# Fitting a minibinder to a cupin surface

The surface this binder covers has an aromatic strand edge, a histidine-rich loop and an acidic helix. It belongs to a cupin type-2 domain-containing protein from Bacteroidota.

Target sequence: MPFVDFNSKKKVKIWEGITGALAHSDQMTFGHFHIDSGTVLPEHKHFHEQWSHVIEGELLFNIAGEELLLTAGMTAYIPSNVPHSAKALSACKVIDCFTPVRQDFAELERDNE

Starting binder, 93 residues: DDVDDLDDATIEARGRALLRELHRNNQGFPLRMSRRRARLLRAAAGTEDETLELEAGFTPFVGKDGEFYAKIEPGADPEAMWEALVRERRRRQ

The predicted pose of the binder on its target:
Amino acid sequence: MPFVDFNSKKKVKIWEGITGALAHSDQMTFGHFHIDSGTVLPEHKHFHEQWSHVIEGELLFNIAGEELLLTAGMTAYIPSNVPHSAKALSACKVIDCFTPVRQDFAELERDNE
Amino acid sequence: DDVDDLDDATIEARGRALLRELHRNNQGFPLRMSRRRARLLRAAAGTEDETLELEAGFTPFVGKDGEFYAKIEPGADPEAMWEALVRERRRRQ
Repeated sequence: MPFVDFNSKKKVKIWEGITGALAHSDQMTFGHFHIDSGTVLPEHKHFHEQWSHVIEGELLFNIAGEELLLTAGMTAYIPSNVPHSAKALSACKVIDCFTPVRQDFAELERDNE
Repeated sequence: DDVDDLDDATIEARGRALLRELHRNNQGFPLRMSRRRARLLRAAAGTEDETLELEAGFTPFVGKDGEFYAKIEPGADPEAMWEALVRERRRRQ
């Protein structure tokens, strides 16, 4: 099924203030996330590479000590195991891509079935 | 998926694999964990307790929203996390 309408998919909560719809290929996980205004993602890291594309809102990113406010059309690249944090200064819509697949997110989807 | 149908050796092997996966997938803030994985973790620890304060930088708990979480401190060693879980199971026996 090569077409995905994320708006019709069931939403999954992954953290306080962060929900989204997910889709998985053989090698990647895509997430269409909504982040509530004021949400703080404390510093963390993970094995997966991550691209975070801001569609709407103001998302203050810190990646390996470099800080930048991202807005619509801007993208962050997070290499494997690089520490990063974020703060939503407004409600945000982002599209994240992870490689390899986030199996932990796939598990959360099964909880909602 | 039914933990009640697994023998102890299988629970131990899968619990250890789960800890390595959790460590790989997220270190830092608590991340939500599926109910299936939470049941496996509690079976591996030999307890129904919702929150375990374990040495080695690994804290599984139930949030106020009723969902299961695991916090893993950056730099935690997955083998040390497993040994802490085994010590907790032995303490409860």

Every structure and binding effect here is computed, not measured. Each design is compared with the parent, the best binder so far, which carries forward unless beaten.

## 1. R32N and R36W

Does the R32N, R36W variant bind more tightly than the parent?

Result: No, predicted binding is far weaker. In the parent, Arg32 hydrogen-bonds to the backbone of target Lys13 and pairs with target Asp111, while Arg36 pairs with target Glu107. The variant cannot be placed reliably, plausibly because two positive charges facing the acidic helix disappear.

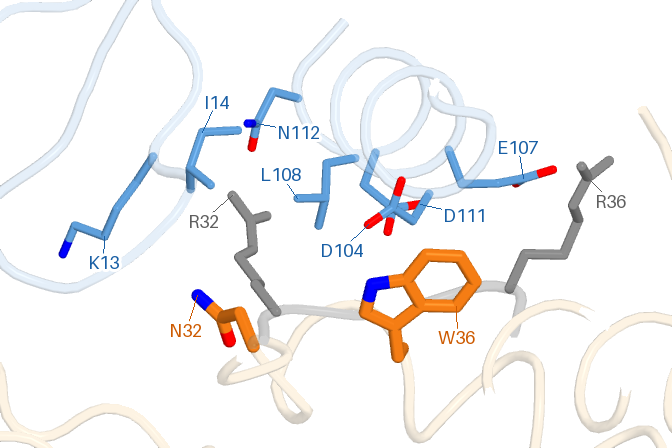
R32N and R36W near target Lys13, Glu107 and Asp111, with old side chains gray, new ones orange and target residues blue. Here and below, any dashes link polar atoms that lie close in one sampled model; a bond that most other predictions lack is treated as absent in the text.

## 2. Y69H

Is Y69H worth making?

Result: Probably not; binding is predicted to fall. Both rings, on the binder's third strand, rest against target Trp15, though the smaller, more polar histidine may suit it less. Elsewhere, binder Asn25 loses its backbone hydrogen bond to target Arg102.

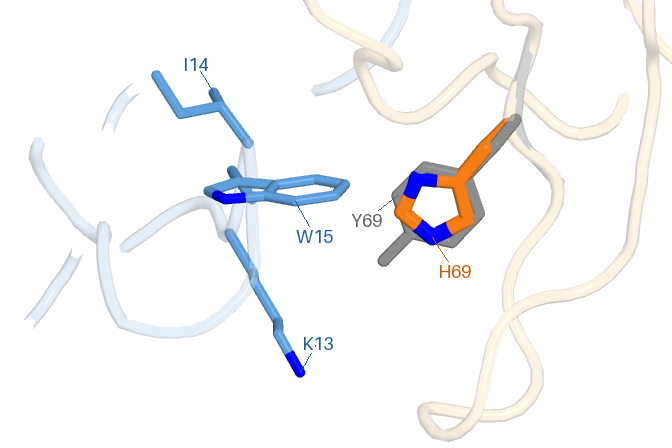
Y69H beside target Trp15.

## 3. S34P, R35L and R36P

Do S34P, R35L and R36P weaken the interaction?

Result: Yes, severely, in the prediction. These binder residues lead into the second helix and bond to target Glu107 and Asp111. No dependable complex emerges; lost charges and proline's backbone constraints could both contribute.

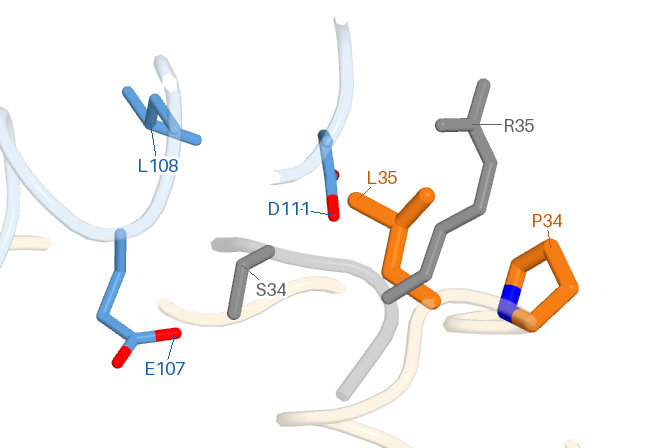
S34P and R35L laid onto the parent's pose, near target Glu107 and Asp111.

## 4. N26E and F29L

How do N26E and F29L affect binding?

Result: Unfavourably; modelled binding suffers. In the binder's interface loop, Glu26 gains a salt bridge to target Arg102, and Leu29 keeps phenylalanine's target partners, Trp15, Pro42 and His44. Binder Arg35 loses a hydrogen bond to the backbone of target Asp111, but the contacts offer no clear explanation.

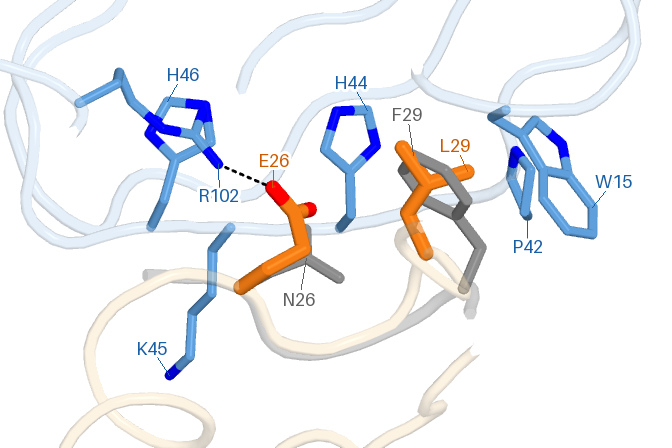
N26E and F29L with target Trp15, His44 and Arg102.

## 5. F29L, L31K and R32N

Do F29L, L31K and R32N tighten binding?

Result: No, computed binding is much weaker. This stretch of binder loop normally lies against target Trp15 and Leu108. Its new position is uncertain, and no single swap can be blamed.

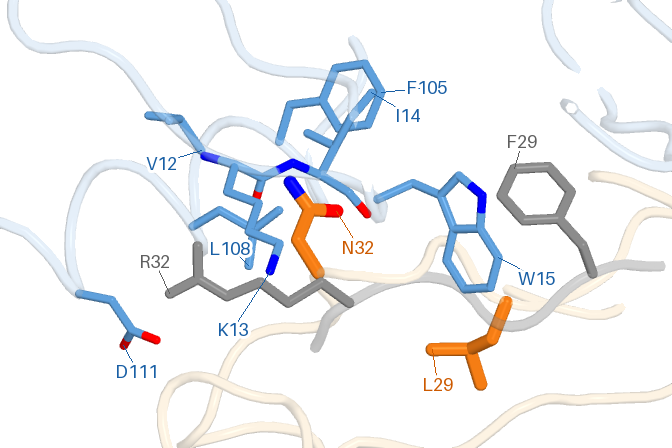
R32N and F29L laid onto the parent's pose, near target Trp15 and Leu108.

## 6. R24D, R35H and Y69I

Are R24D, R35H and Y69I worth a try?

Result: Probably not; a steep fall in binding is predicted. The original residues meet target Phe47, Asp111 and Trp15, respectively. Disturbing all three regions may be why the binder finds no settled position.

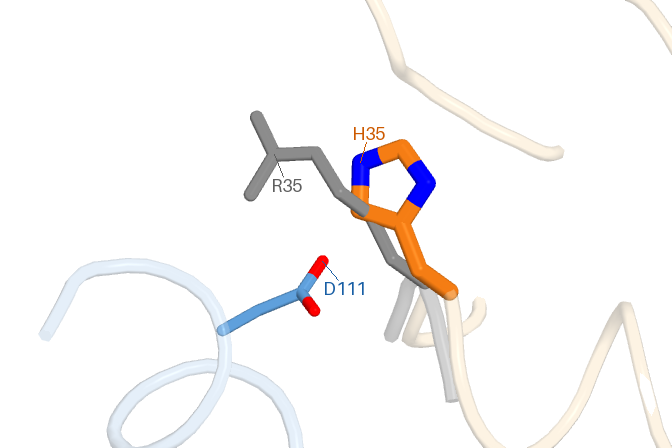
R35H beside target Asp111.

## 7. E21Q, H23A and S34A

Do E21Q, H23A and S34A loosen the interaction?

Result: Yes, it is predicted to weaken. Binder positions 21 and 23, in the first helix, have little contact with the target. Binder Ala34 nestles against the acidic helix but lacks serine's hydrogen bond to target Glu107. Which change matters is unresolved.

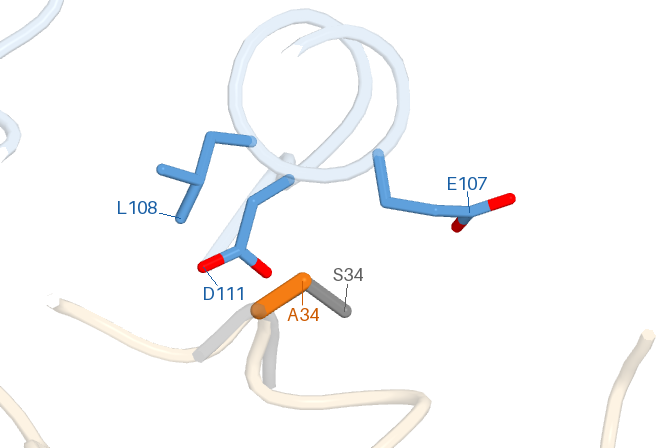
S34A with target Glu107, Leu108 and Asp111.

## 8. Q27R

What does Q27R do to binding?

Result: The predicted effect is unfavourable. This binder loop position keeps its backbone hydrogen bond with target Lys45 and adds a bond to target Asn81. However, arginine brings positive charge close to that lysine, and repulsion may outweigh the gain.

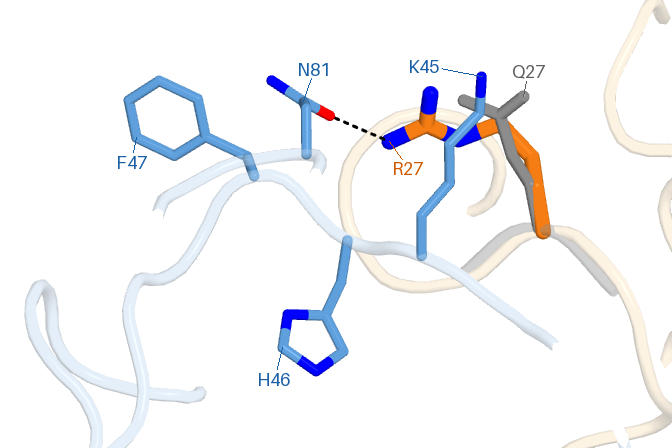
Q27R near target Lys45 and Asn81.

## 9. S34G and R37Y

Does the S34G, R37Y variant bind more tightly?

Result: Yes, tighter binding is predicted, and it becomes the parent. Binder Tyr37 lies against target Asp104 as well as Glu107, which arginine already reached. Binder Gly34 gives up serine's hydrogen bond to target Glu107, so that bond appears dispensable. Glycine might ease the turn into the second helix, but the swaps' contributions cannot be separated.

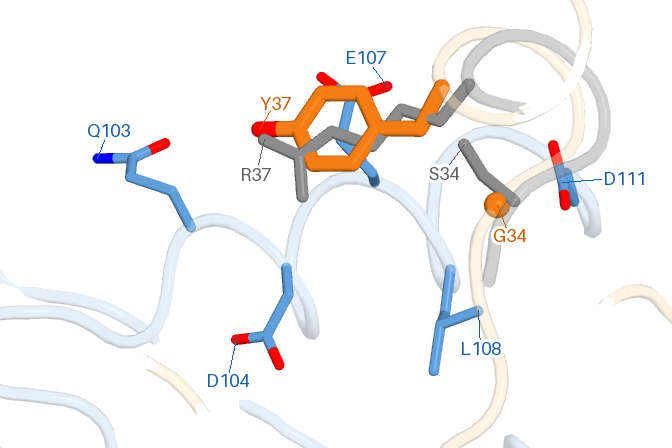
S34G and R37Y with target Asp104 and Glu107.

## 10. D1S and R32I

Would D1S and R32I pay off?

Result: Probably not; binding is expected to drop. The binder's first residue makes no lasting target contact, so R32I is the likelier cause. Isoleucine touches target Lys13, Ile14 and Leu108, but its hydrocarbon side chain cannot replace arginine's hydrogen bond to the Lys13 backbone.

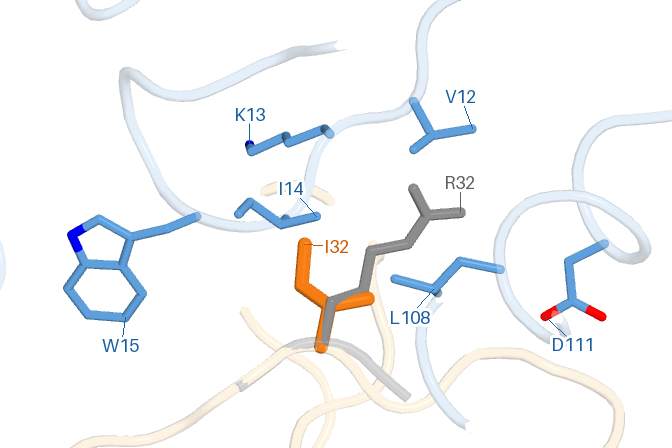
R32I among target Lys13, Ile14 and Leu108.

## 11. Q27K, R32K and R36E

Do Q27K, R32K and R36E weaken binding?

Result: Yes, modelled binding falls sharply, leaving no trustworthy arrangement. Judging from the parent, binder Lys27 would face target Lys45, and binder Glu36 would face target Glu107. Both pairs could repel.

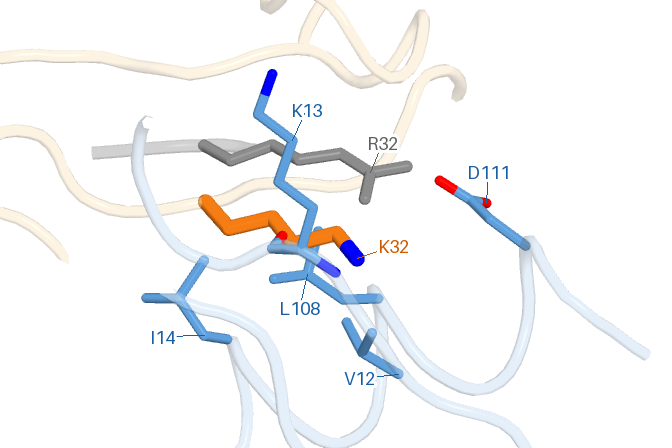
R32K laid onto the parent's pose, near target Lys13 and Leu108.

## 12. N25D, F29I and Y37R

What is the effect of N25D, F29I and Y37R?

Result: Favourable; predicted binding improves. This becomes the parent, with Gly34 kept and Arg37 restored. Binder Ile29 holds onto target Trp15, Pro42 and His44 but lets go of Leu41. Binder Asp25, in the first helix, loses a backbone hydrogen bond to target Arg102 and sits against the like-charged target Asp104. Binder Arg36 gains a backbone hydrogen bond to target Glu107, but overall the contacts explain the improvement poorly.

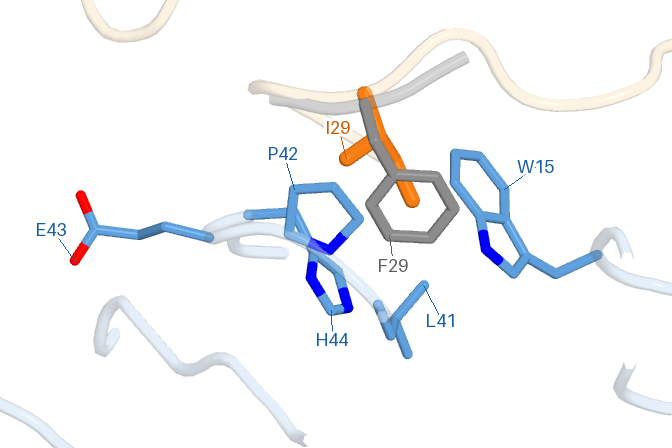
F29I with target Trp15, Leu41, Pro42 and His44.

## 13. D25N

Does reverting with D25N alone tighten binding?

Result: No, computed binding is far weaker. Binder Asn25 removes the like-charge pairing and adds contact with target His48, while binder Arg36 loses its backbone bond to target Glu107. This single swap shows that aspartate matters in this parent, although its local contacts do not show why.

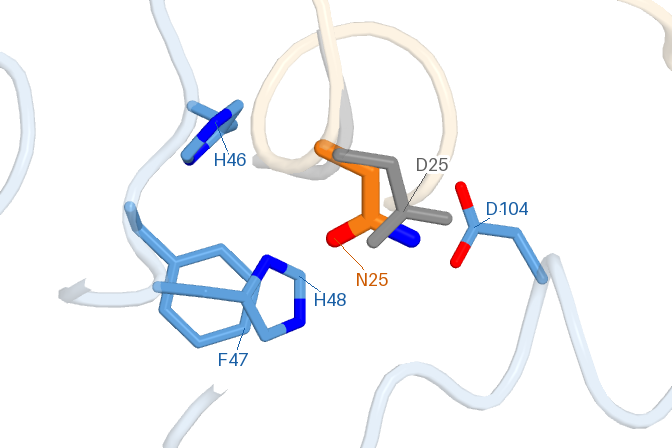
D25N near target His48 and Asp104.

## 14. R32Y and R35L

Are R32Y and R35L worthwhile?

Result: Probably not; a large loss of binding is predicted. The parent's Arg32 leans on target Leu108, and its Arg35 hydrogen-bonds with target Asp111. The variant's placement is unclear, but uncharged side chains may suit this acidic region poorly.

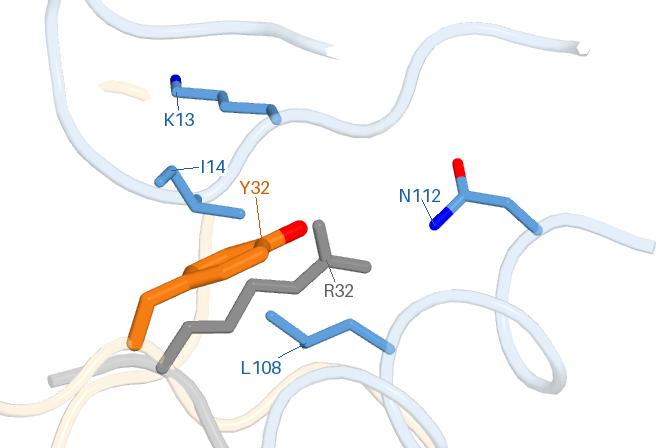
R32Y near target Lys13 and Leu108.

## 15. D25L

Does D25L weaken the interaction?

Result: Yes, the predicted weakening is severe, and no convincing complex forms. Like asparagine, leucine removes the binder's charge beside target Asp104, and again relieving that apparent repulsion fails to help.

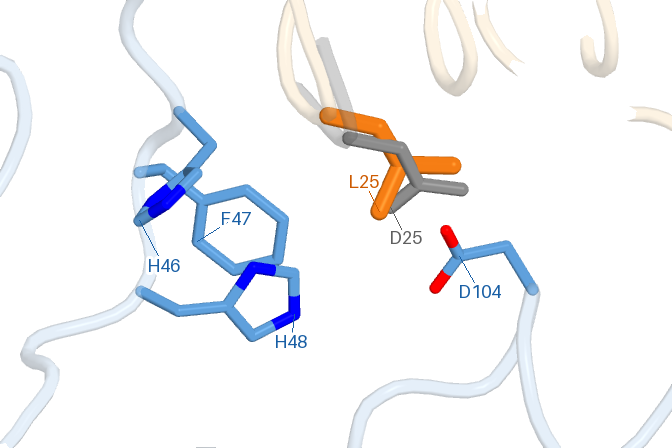
D25L near target His48 and Asp104.

## 16. Q27G, L31M and R36D

How does binding respond to Q27G, L31M and R36D?

Result: Very unfavourably, by prediction. With no reliable geometry, causes are guesses: binder Asp36 could repel target Glu107, and binder Gly27 has no side chain to lay against target Lys45.

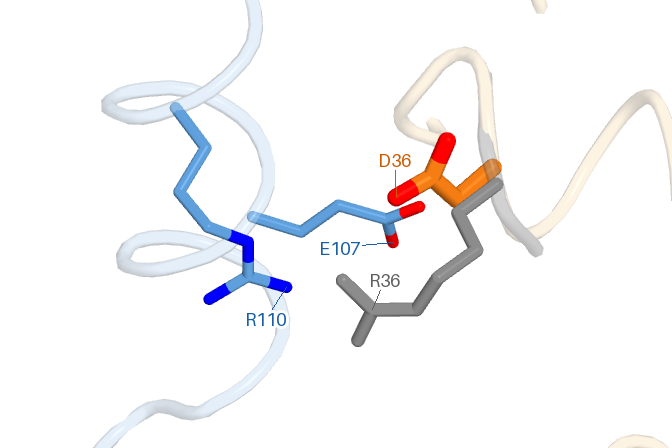
R36D with target Glu107 and Arg110.

## 17. D25N, I29F and G34A

Does the D25N, I29F, G34A variant hold on more tightly?

Result: No, expected binding is much weaker, and the docking is uncertain. D25N, beside target Asp104, is already costly alone, so this says little about the two loop swaps.

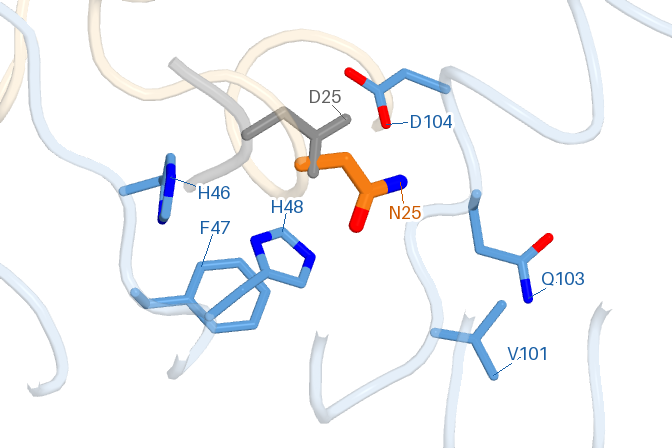
D25N near target Phe47, His48 and Asp104.

## 18. N26E and I29Q

Is it worth combining N26E and I29Q?

Result: Probably not; binding is predicted to plunge. The new contacts cannot be read with confidence. Binder Asn26 only grazes the target, whereas Ile29 covers target Trp15 and Pro42, a nonpolar patch that glutamine probably fits poorly.

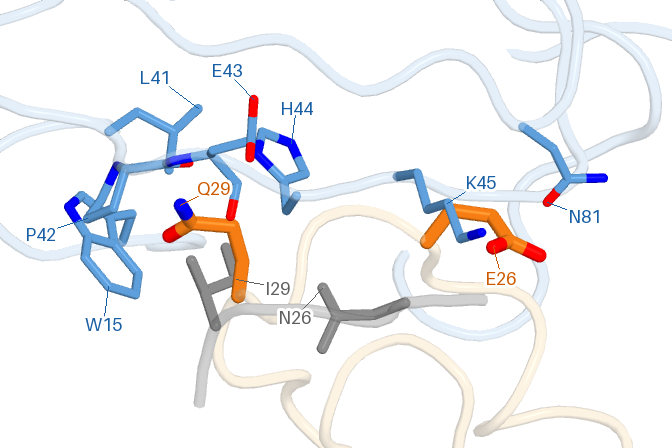
N26E and I29Q laid onto the parent's pose, near target Trp15, Pro42 and His44.

## 19. R24A

Does R24A weaken the interaction?

Result: No, it is predicted to tighten, and the swap is kept. Ala24, in the binder's first helix, loses arginine's packing against target Phe47 but preserves the hydrogen bond between their backbones. The long side chain therefore seems unnecessary. Binder Arg36 also settles against target Arg110, though the source of the gain is unclear.

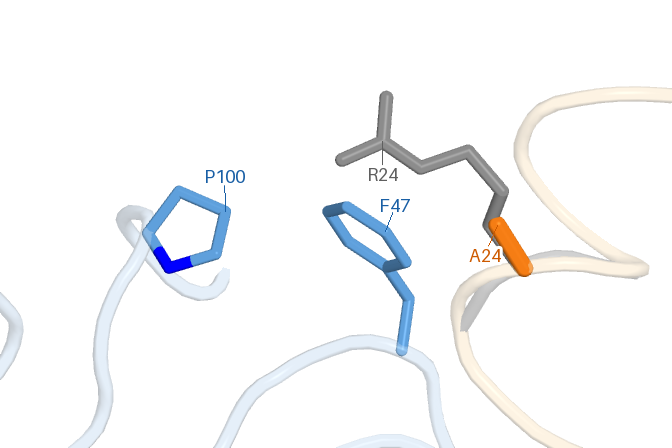
R24A with target Phe47 and Pro100.

## What this target wants

Design 19 is the best overall. It carries R24A, N25D, F29I and S34G, and is predicted to bind far better than the start, in a confidently modelled complex.

Final sequence: DDVDDLDDATIEARGRALLRELHADNQGIPLRMGRRRARLLRAAAGTEDETLELEAGFTPFVGKDGEFYAKIEPGADPEAMWEALVRERRRRQ

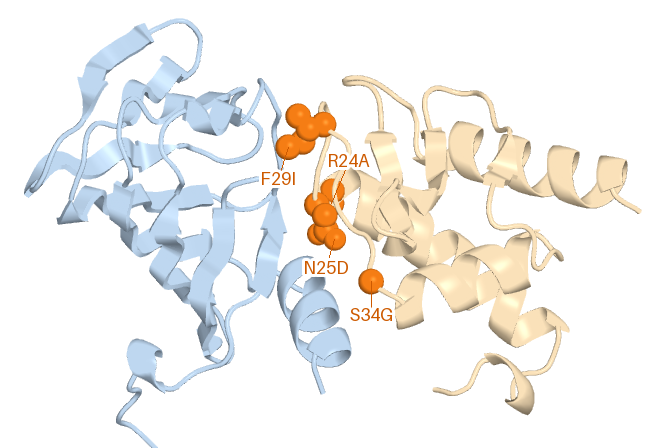
The final complex, with the target pale blue, the binder pale orange and side chains that differ from the start as orange spheres.

Along the target's histidine-rich loop, the predictions favour backbone hydrogen bonds from a small Ala24 and a neutral Gln27 on the binder. Over target Trp15, they favour nonpolar binder residues: Ile29, Pro30 and Leu31. Binder position 25 prefers aspartate to asparagine or leucine, despite its acidic neighbour.

Facing the acidic helix, the predictions favour keeping binder Arg32, Arg35 and Arg36, with glycine accepted at 34. Every design replacing one of these arginines fares worse, though always alongside other swaps. The trends argue against positive charge at binder position 27, a polar side chain at 29 and negative charge at 36.